# Antibody variants against a rhodanese domain-containing protein

The target is a rhodanese domain-containing protein from Alphaproteobacteria.

Target (residues unprefixed): MQTSITSEELADMGDVTILDVRKKPAYDEDTVVIAGPAWRDPATIDDWASGLVGDLNVDKDGDRPVVCYCVRGHEVSQGASEELRRLGIDARYLEGGIDGWKATRGRLAPKP

Starting Fv (heavy chain H: and light chain L:, each numbered sequentially): VH: EVQLVESGGGLVQPGGSLRLSCAASGFTSTKVEDHWVRQAPGKGLEWVGLILHVNGKTIYDPKFQDRATISADNSKNTAYLQMNSLRAEDTAVYYCARWYSYSDDYWGQGTLVTVSS VL: DIQMTQSPSSLSASVGDRVTITCRASRDIGYALNWYQQKPGKAPKVLIYYALLLAEGVPSRFSGSGSGTDYTLTISSLQPEDFATYYCLQSDQKEDTFGQGTKVEIK

Co-folded model of the target and the binder:
Amino acid sequence: MQTSITSEELADMGDVTILDVRKKPAYDEDTVVIAGPAWRDPATIDDWASGLVGDLNVDKDGDRPVVCYCVRGHEVSQGASEELRRLGIDARYLEGGIDGWKATRGRLAPKP
Amino acid sequence: EVQLVESGGGLVQPGGSLRLSCAASGFTSTKVEDHWVRQAPGKGLEWVGLILHVNGKTIYDPKFQDRATISADNSKNTAYLQMNSLRAEDTAVYYCARWYSYSDDYWGQGTLVTVSS
Amino acid sequence: DIQMTQSPSSLSASVGDRVTITCRASRDIGYALNWYQQKPGKAPKVLIYYALLLAEGVPSRFSGSGSGTDYTLTISSLQPEDFATYYCLQSDQKEDTFGQGTKVEIK
């Protein structure tokens, strides 16, 4: 099962759910997000992870992946995606995080 | 403090080439984009192309694709524009710009290239 | 090829006036639009990035709005130092594209 995704792969995907799991200080400091995501506090993952399937209309059979990103694609997004996979979600983390996405001209939006 | 300085401008004959340099000083990062933008006298801004420092990828406006080459030398913190088959309409001030930290663009002062016989 | 249509091409206004400048993209570019100011003999300077966000050091009288295909730069109270030419730039596709520019002249 693919556990990660590159910025190039994500840019080419048409139907994907993107979750911003940056820690609160990093989220608060930045002014942009990868277009379309809802921020999900990694510190409270136990509160929101189990409900995610119903809230996002994600197909548990894996035909619609969920991509988590943090700043650099290290422990935070890897951990968040691992927890979601334990719950049966096709969850992957973005290699290089939003920093890598920005560096390769990935589409961004202002924070909501 | 980031500063960009273009060089290599001057008078060129039609059919000739230009090779411009954009030397950056200050912060160095692989997460920057270096852009080339030109402006003919009395005209608007025209985007020529860019290089992504993270992977060396270049993107050009299609009208320049056949005769422009953008490159970078990370050890010198410098980007380059080579343009061949110059015509009078290529007469312009050529700017380099660095897109850094998405909220800041840094621009050089520009270098004039005049294409005339 | 994406087309960027900027309007008006020029305008005259008095100090204190509200000024609006528009750009329209020929396709949806989301928020991938910046606004630049250029004064005679100088390099451009970014004012607004990602359609909405004020660049560092730019006065709060400048604001951006819009998404998708239609974008507006607003100067809420024109100052003498705002005499300049303004450009939008889209950066959503492979190539970037400038609008044609808007020259703002102070009466």
């Amino acid at each position: 099962m693919q556990t990660s995704i590159t910025s190039e792969e994500l840019a080419d995907m048409g139907d994907v759910t993107i979750l911003d799991v940056r820690k609160k200080p990093a989220y608060d400091e930045d002014t942009v997000v990868i277009a379309g995501p809802a921020w999900r506090d990694p510190a409270t993952i136990d509160d929101w992870a189990s409900g995610l399937v119903g809230d996002l209309n994600v197909d548990k059979d894996g035909d619609r992946p969920v991509v988590c990103y943090c700043v650099r694609g290290h422990e935070v997004s890897q951990g968040a995606s691992e927890e979601l996979r334990r719950l049966g979600i096709d969850a992957r983390y973005l290699e290089g995080g939003i920093d890598g996405w920005k560096a390769t001209r990935g589409r961004l939006a202002p924070k909501p | 403090e980031v500063q960009l300085v273009e060089s290599g401008g001057g008078l060129v004959q039609p059919g000739g080439s230009l090779r411009l340099s954009c030397a950056a000083s200050g912060f160095t990062s692989t997460k920057v984009e270096d852009h080339w933008v030109r402006q003919a006298p009395g005209k608007g801004l025209e985007w020529v192309g860019l290089i992504l420092h993270v992977n060396g990828k270049t993107i050009y406006d299609p009208k320049f694709q056949d005769r422009a080459t953008i490159s970078a030398d990370n050890s010198k913190n410098t980007a380059y524009l080579q343009m061949n088959s110059l015509r009078a309409e290529d007469t312009a001030v050529y700017y380099c710009a660095r897109w850094y930290s998405y909220s800041d663009d840094y621009w050089g002062q520009g270098t004039l290239v005049t294409v005339s016989s | 090829d994406i087309q960027m249509t900027q309007s008006p091409s020029s305008l005259s206004a008095s100090v204190g006036d509200r000024v609006t400048i528009t750009c329209r993209a020929s396709r949806d570019i989301g928020y991938a639009l910046n606004w630049y100011q250029q004064k005679p003999g100088k390099a451009p300077k970014v004012l607004i990035y990602y359609a909405l966000l004020l660049a560092e050091g730019v006065p709060s009288r400048f604001s951006g709005s819009g998404s998708g295909t239609d974008y507006t730069l607003t100067i809420s109270s024109l100052q003498p130092e705002d005499f300049a030419t303004y450009y939008c730039l889209q950066s959503d596709q492979k190539e970037d594209t400038f609008g044609q520019g808007t020259k703002v002249e102070i009466k």

All structures and binding effects here are computational estimates that only experiment could confirm.

## Around the target's R105 and R107

Versus the starting design, the first incumbent, the mutant with H:Y102W, L:D28V, L:Y50I and L:D92G is predicted to bind about equally well. In CDR-H3, tryptophan loses the tyrosine's hydrogen bond to D30 and trades V32 for L108, while L:I50 keeps nonpolar contact with L108 and P110. L:V28 only grazes R107, and L:G92 replaces a salt bridge to it with a backbone hydrogen bond. These differences may offset one another, and the incumbent stays.

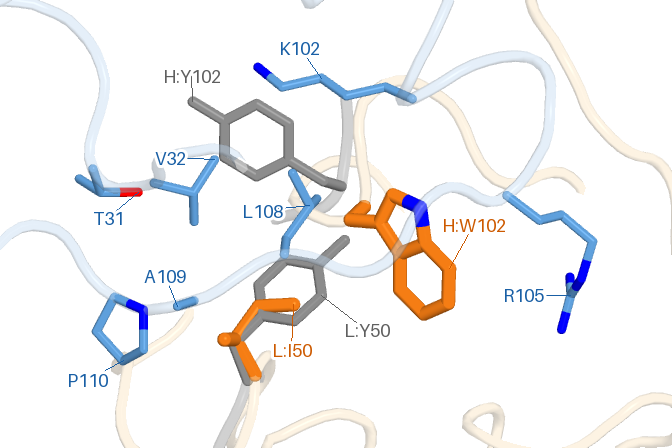
H:Y102W and L:Y50I near V32, K102, L108 and P110, with old side chains gray, new ones orange and target residues blue. Here and below, any dashes link polar atoms that lie close in one sampled model; the description keeps to bonds found in a majority of the models.

For H:E33W, H:I59P, L:L52K and L:D96Y, the predicted verdict is a severely impaired binder. No reliable complex emerges, so the new contacts are unknown. In the incumbent, H:E33 and L:D96 both form salt bridges with R105. Replacing both with aromatics plausibly leaves that positive charge without a partner, though the other changes may contribute.

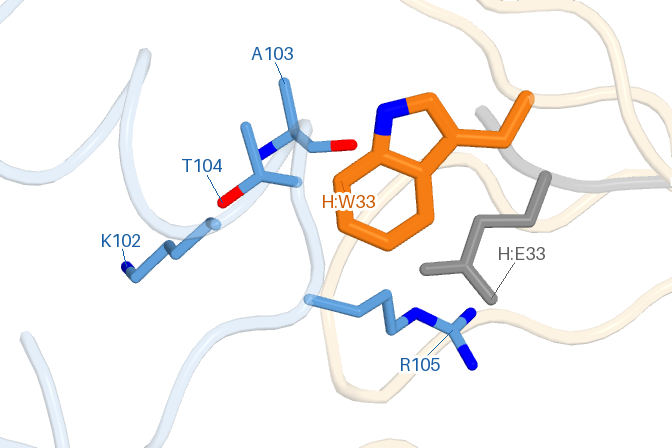
H:E33W beside K102, A103, T104 and R105.

H:L50I, H:I59V, L:S91A and L:D96Y leave the binder weaker in the prediction. L:Y96 lies against R105 but cannot neutralize it, and the H:E33 salt bridge disappears too. H:I50 withdraws from R105, H:V59 remains marginal, and L:A91 loses the serine's backbone hydrogen bond. New backbone bonds from L:Q93 and L:K94 to R105 apparently fail to compensate.

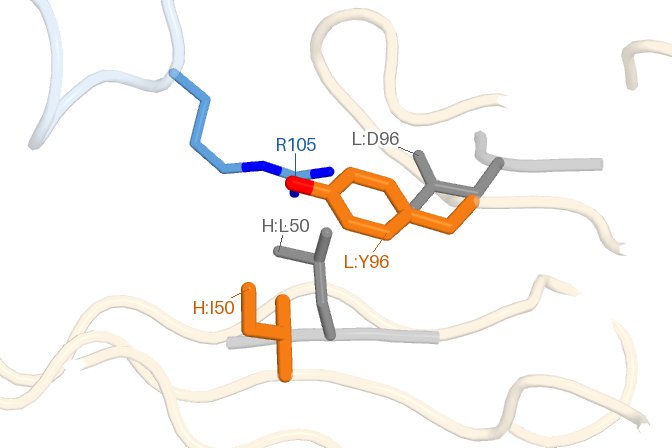
L:D96Y and H:L50I around R105.

## The light-chain loops and the heavy-chain rim

Versus the incumbent, the mutant with L:G30S, L:Y31W, L:Y50S and L:L53V is expected to be the weaker binder. In CDR-L1, L:S30 gains contact with R107, and L:W31 covers A109 and P110 as tyrosine did. In CDR-L2, however, L:S50 scarcely reaches the V32, L108 and P110 patch, and L:V53 loses P110. Shorter side chains probably bury less of this nonpolar surface.

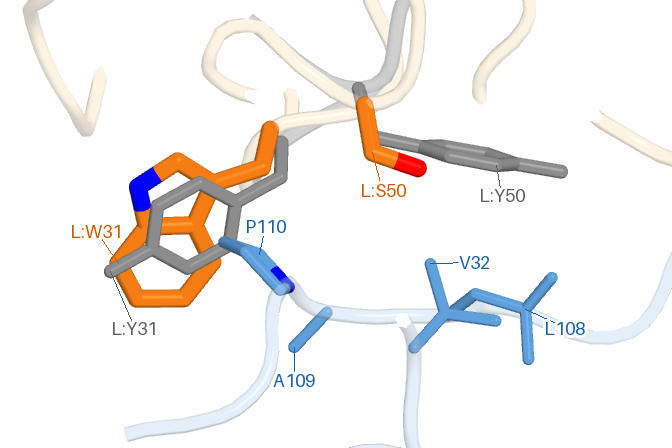
L:Y31W and L:Y50S with V32, L108, A109 and P110.

The computed verdict on H:Y102W, L:L53E, L:Q93P and L:D96E is an impaired binder. H:W102 keeps V32 and K102 but forfeits the bond to D30, and L:E53 puts a charge where leucine rested against T31 and P110, hardly contacting either. L:P93 gains a backbone bond to R105, and L:E96 preserves the salt bridge. Since H:W102 also occurs in a neutral mutant, L:L53E is a reasonable but unisolated suspect.

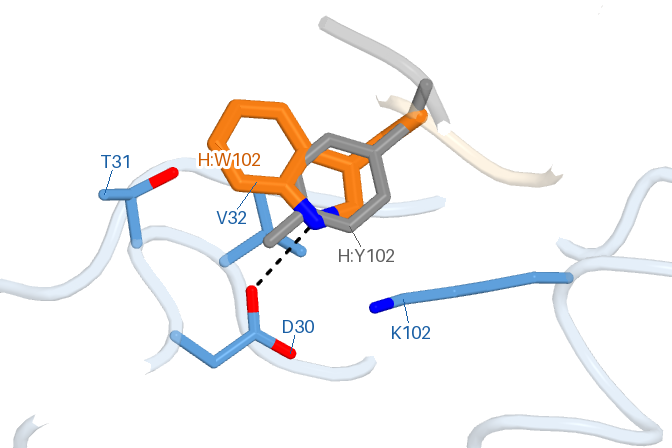
H:Y102W beside D30, T31, V32 and K102.

L:Q93R and L:E95S leave predicted binding about the same. L:R93 merely brushes A11 and R105, much as glutamine brushed R105, and position L:95 has no lasting contact with either side chain. Both CDR-L3 positions appear peripheral in this pose, and neither change is kept.

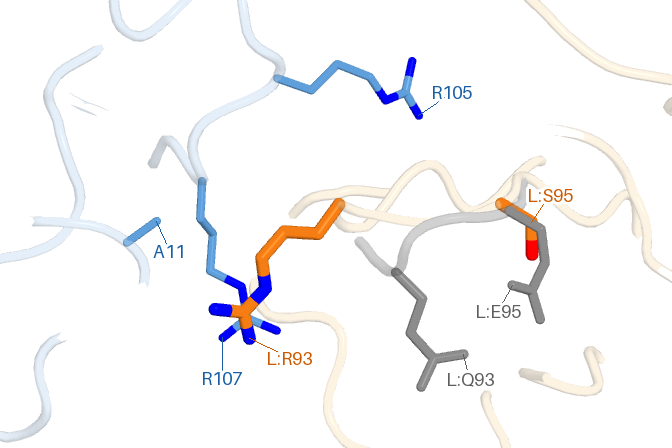
L:Q93R and L:E95S with A11, R105 and R107.

Versus the incumbent, the mutant with H:K31L and L:Q93R is modelled as an equally good binder. In CDR-H1, leucine retains contact with A103 and gives up both the lysine's salt bridge to D99 and its proximity to the positive R72. Lost attraction and relieved repulsion may roughly cancel. L:R93 is again marginal, and the incumbent stands.

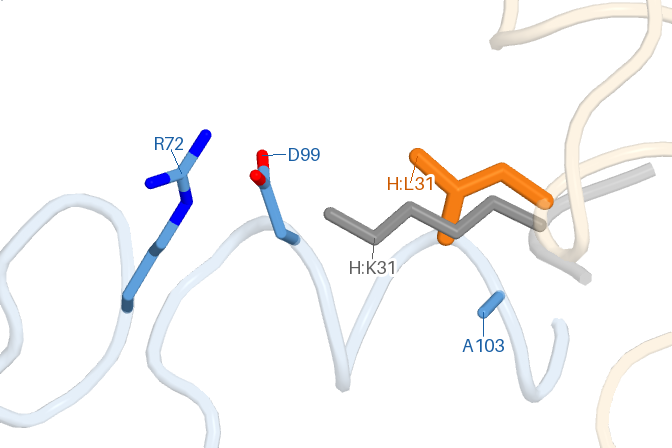
H:K31L with R72, D99 and A103.

For H:L50K, L:Y50R, L:L53F and L:S91D, the predicted verdict is a greatly impaired binder. The complex cannot be placed with confidence. Judging from the old contacts, H:K50 would bring positive charge toward R105, and L:R50 would put a charge on the nonpolar patch. Either could be costly, but neither is tested separately.

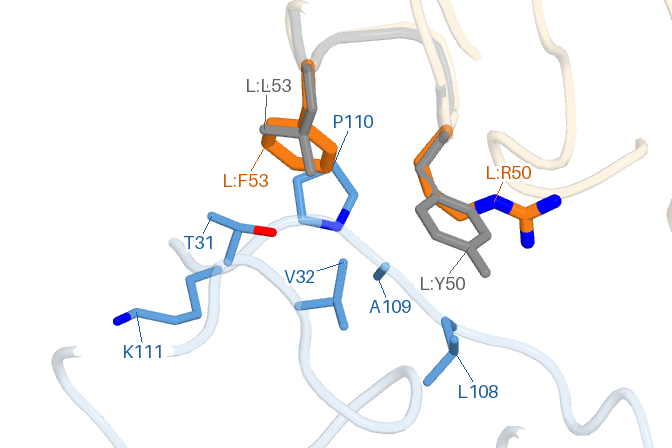
L:Y50R and L:L53F, laid onto the earlier design's pose, near T31, V32, L108 and P110.

H:V54I and L:D96Q leave the binder weaker by prediction. Although larger, H:I54 makes less contact with A103 than valine does, and H:L52 loses T104. L:Q96 is polar but uncharged, and the salt bridge to R105 dwindles to a glancing contact. Lost charge pairing is a likely contributor, although the earlier L:E96 mutant shows that keeping it does not guarantee a good outcome.

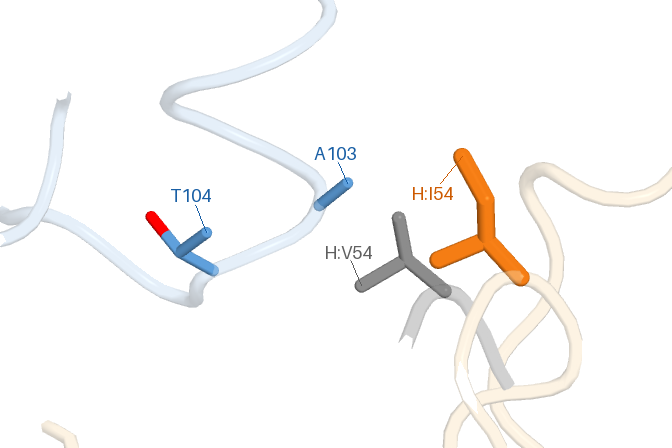
H:V54I next to A103 and T104.

## The D99 to T104 helix and neighboring loops

Versus the incumbent, the mutant with H:S101I, H:Y102G, L:S91F and L:Q93R is predicted to be the stronger binder. H:I101 rests against K102, which serine did not engage, plausibly using the lysine's nonpolar stem. H:G102 gives up the tyrosine's contacts with D30, V32 and K102 for a backbone hydrogen bond to T31. L:F91 keeps the backbone bond to R105, while L:R93 sits near the like-charged R107. A reseated CDR-H3 may explain the gain, but no change is isolated. All four carry forward into the new incumbent.

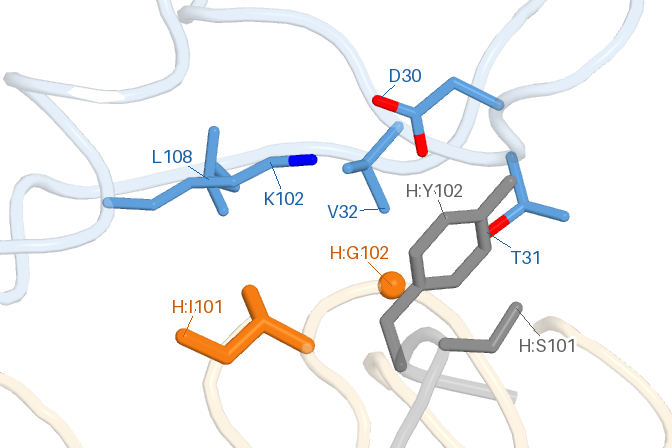
H:Y102G and H:S101I near D30, T31, V32 and K102, with the old binder laid onto the new pose.

The computed verdict on H:L50V, L:Y49Q, L:Y50W and L:D92L is a severely impaired binder. No dependable pose is found. The changes remove the L:D92 salt bridge to R107, enlarge the ring facing V32 and L108, and alter a framework tyrosine that skims T31. Crowding and lost charge pairing are possible causes, though L:D92G was tolerated in an earlier combination.

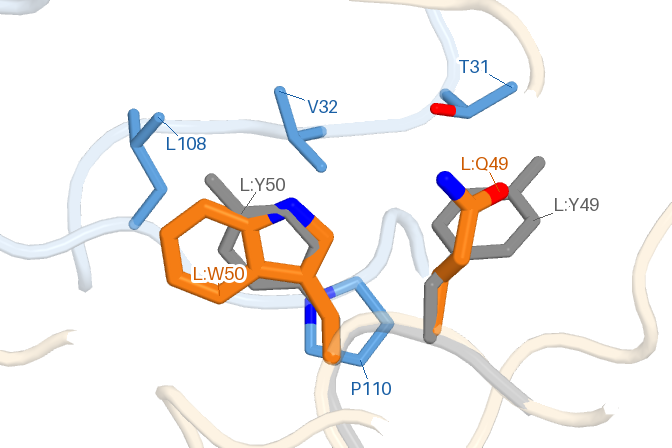
L:Y50W and L:Y49Q, laid onto the earlier design's pose, with T31, V32, L108 and P110.

H:T30D and H:K31L leave the binder stronger in the prediction, and both join the incumbent. H:L31 exchanges the salt bridge to D99 for close contact with D99, K102 and A103 along the helix. H:L52 also settles against A103, H:N55 hydrogen-bonds to that residue's backbone, and L:K94 takes over the backbone bond to R105 from L:F91. H:K31L was part of a neutral mutant before, so the gain may depend on the remodelled CDR-H3 or on H:D30, which itself makes no persistent contact.

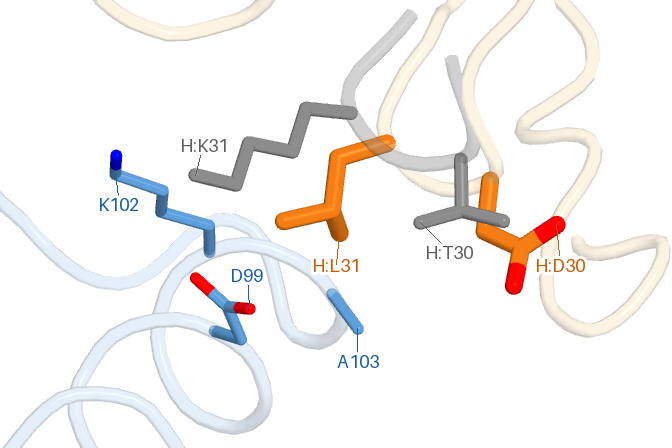
H:K31L and H:T30D beside D99, K102 and A103.

Versus this incumbent, the mutant with H:H53A and H:G102Y is expected to be the weaker binder. Position H:53 does not engage the target before or after. The restored tyrosine meets K102, but the backbone bond to T31 is gone and the old bond to D30 does not return. H:L52 shifts from A103 to R105, and H:N55 loses its bond to A103, suggesting that the heavy chain sits differently on the helix.

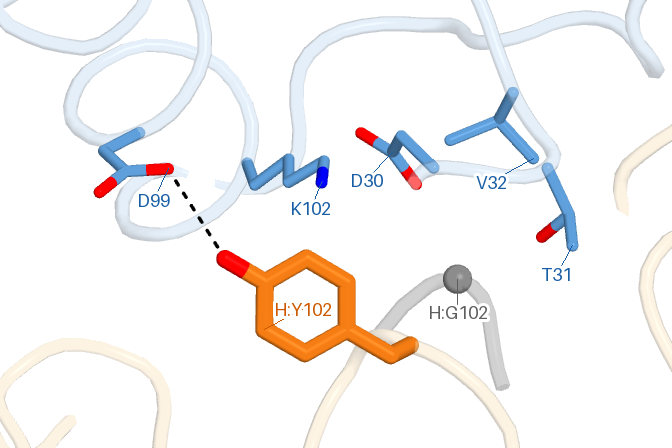
H:G102Y near D30, T31, V32, D99 and K102.

For H:E33S and H:G102Y, the predicted verdict is an impaired binder. Serine abandons the salt bridge to R105. H:Y102 now lies against that arginine and hydrogen-bonds to it, but supplies no countercharge. The T31 bond and the CDR-H2 contacts with A103 vanish again, which points toward the shared tyrosine and leaves the separate cost of H:E33S uncertain.

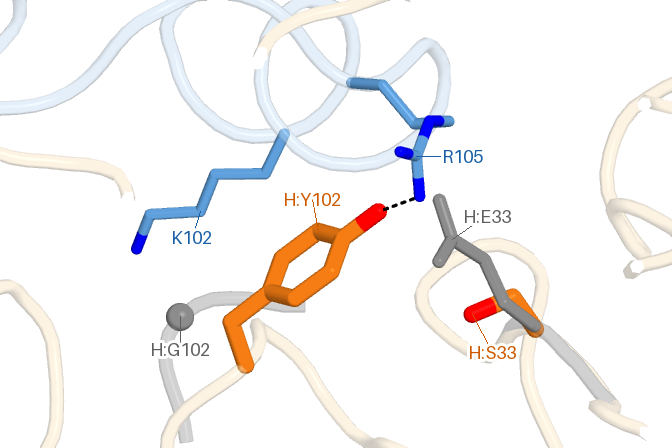
H:G102Y and H:E33S with K102 and R105, the old binder laid onto the new pose.

## The loop from R107 to P110

H:G102T, L:I29Q, L:L52I and L:D92Q leave the binder far weaker by prediction. L:Q92 touches R107 without the aspartate's salt bridge, while L:Q29 stays marginal and L:I52 keeps P110. H:T102 contacts V32 and K102 but, like tyrosine, comes with loss of the T31 bond and of the CDR-H2 hold on A103. Disturbing both regions together may account for the large drop.

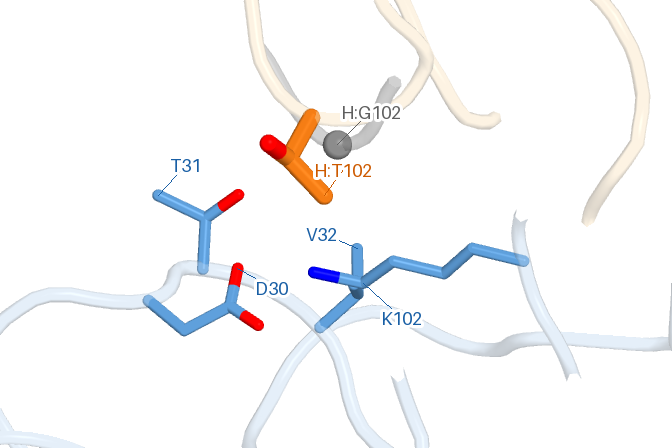
H:G102T beside D30, T31, V32 and K102.

Versus the incumbent, the mutant with L:D28T, L:G30N, L:Y31W and L:D92E is predicted to be much the weaker binder. L:T28 loses the aspartate's salt bridge and backbone bond to R107, although L:N30 gains contact there and L:E92 keeps its salt bridge. L:W31 retains P110 but loses A109, and L:K94 lets go of R105. Since L:D28V was tolerated in an earlier combination, the lost acid alone may not explain the size of the decline.

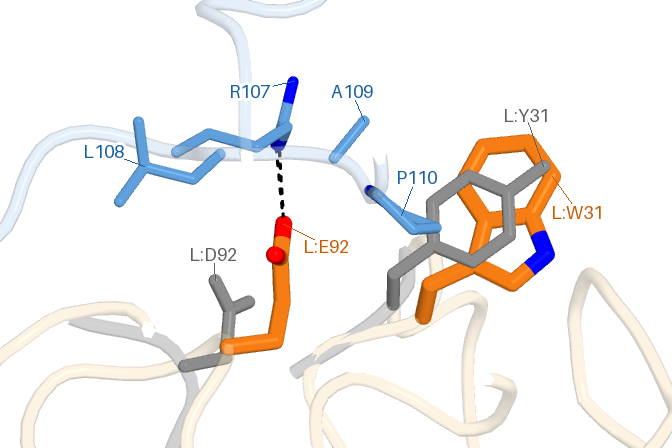
L:Y31W and L:D92E with R107, L108, A109 and P110.

## The interface as a whole

The best design carries H:T30D, H:K31L, H:S101I, H:Y102G, L:S91F and L:Q93R. It is predicted to bind far better than the start, with moderate confidence in the modelled interface.

Final sequence: VH: EVQLVESGGGLVQPGGSLRLSCAASGFTSDLVEDHWVRQAPGKGLEWVGLILHVNGKTIYDPKFQDRATISADNSKNTAYLQMNSLRAEDTAVYYCARWYIGSDDYWGQGTLVTVSS VL: DIQMTQSPSSLSASVGDRVTITCRASRDIGYALNWYQQKPGKAPKVLIYYALLLAEGVPSRFSGSGSGTDYTLTISSLQPEDFATYYCLQFDRKEDTFGQGTKVEIK

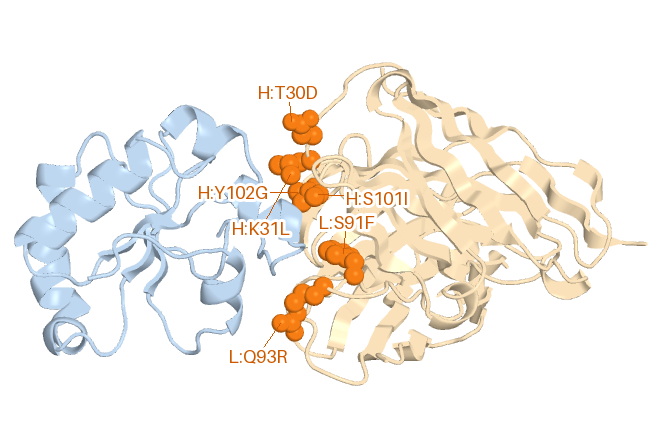
The final complex, with the target pale blue, the binder pale orange and side chains that differ from the start as orange spheres.

The predictions favor acidic partners for the target's arginines: H:E33 and L:D96 for R105, and L:D28 and L:D92 for R107. The R105 pair has the more consistent support, since every mutant altering either position fares worse, though always alongside other changes.

Along the helix, they favor aliphatic side chains at H:31, H:52 and H:101 against D99, K102 and A103, with H:N55 bonding to the backbone of A103. Once H:I101 is present, glycine appears to suit H:102, allowing a backbone bond to T31. The surface formed by V32, L108, A109 and P110 is best served in these models by tyrosines at L:31 and L:50 and leucines at L:52 and L:53.

The combinations that fare badly suggest avoiding loss of the acids around R105, positive charge at H:50, charged or very small side chains over the nonpolar patch, tryptophan at L:31, and tyrosine or threonine at H:102 in the remodelled loop.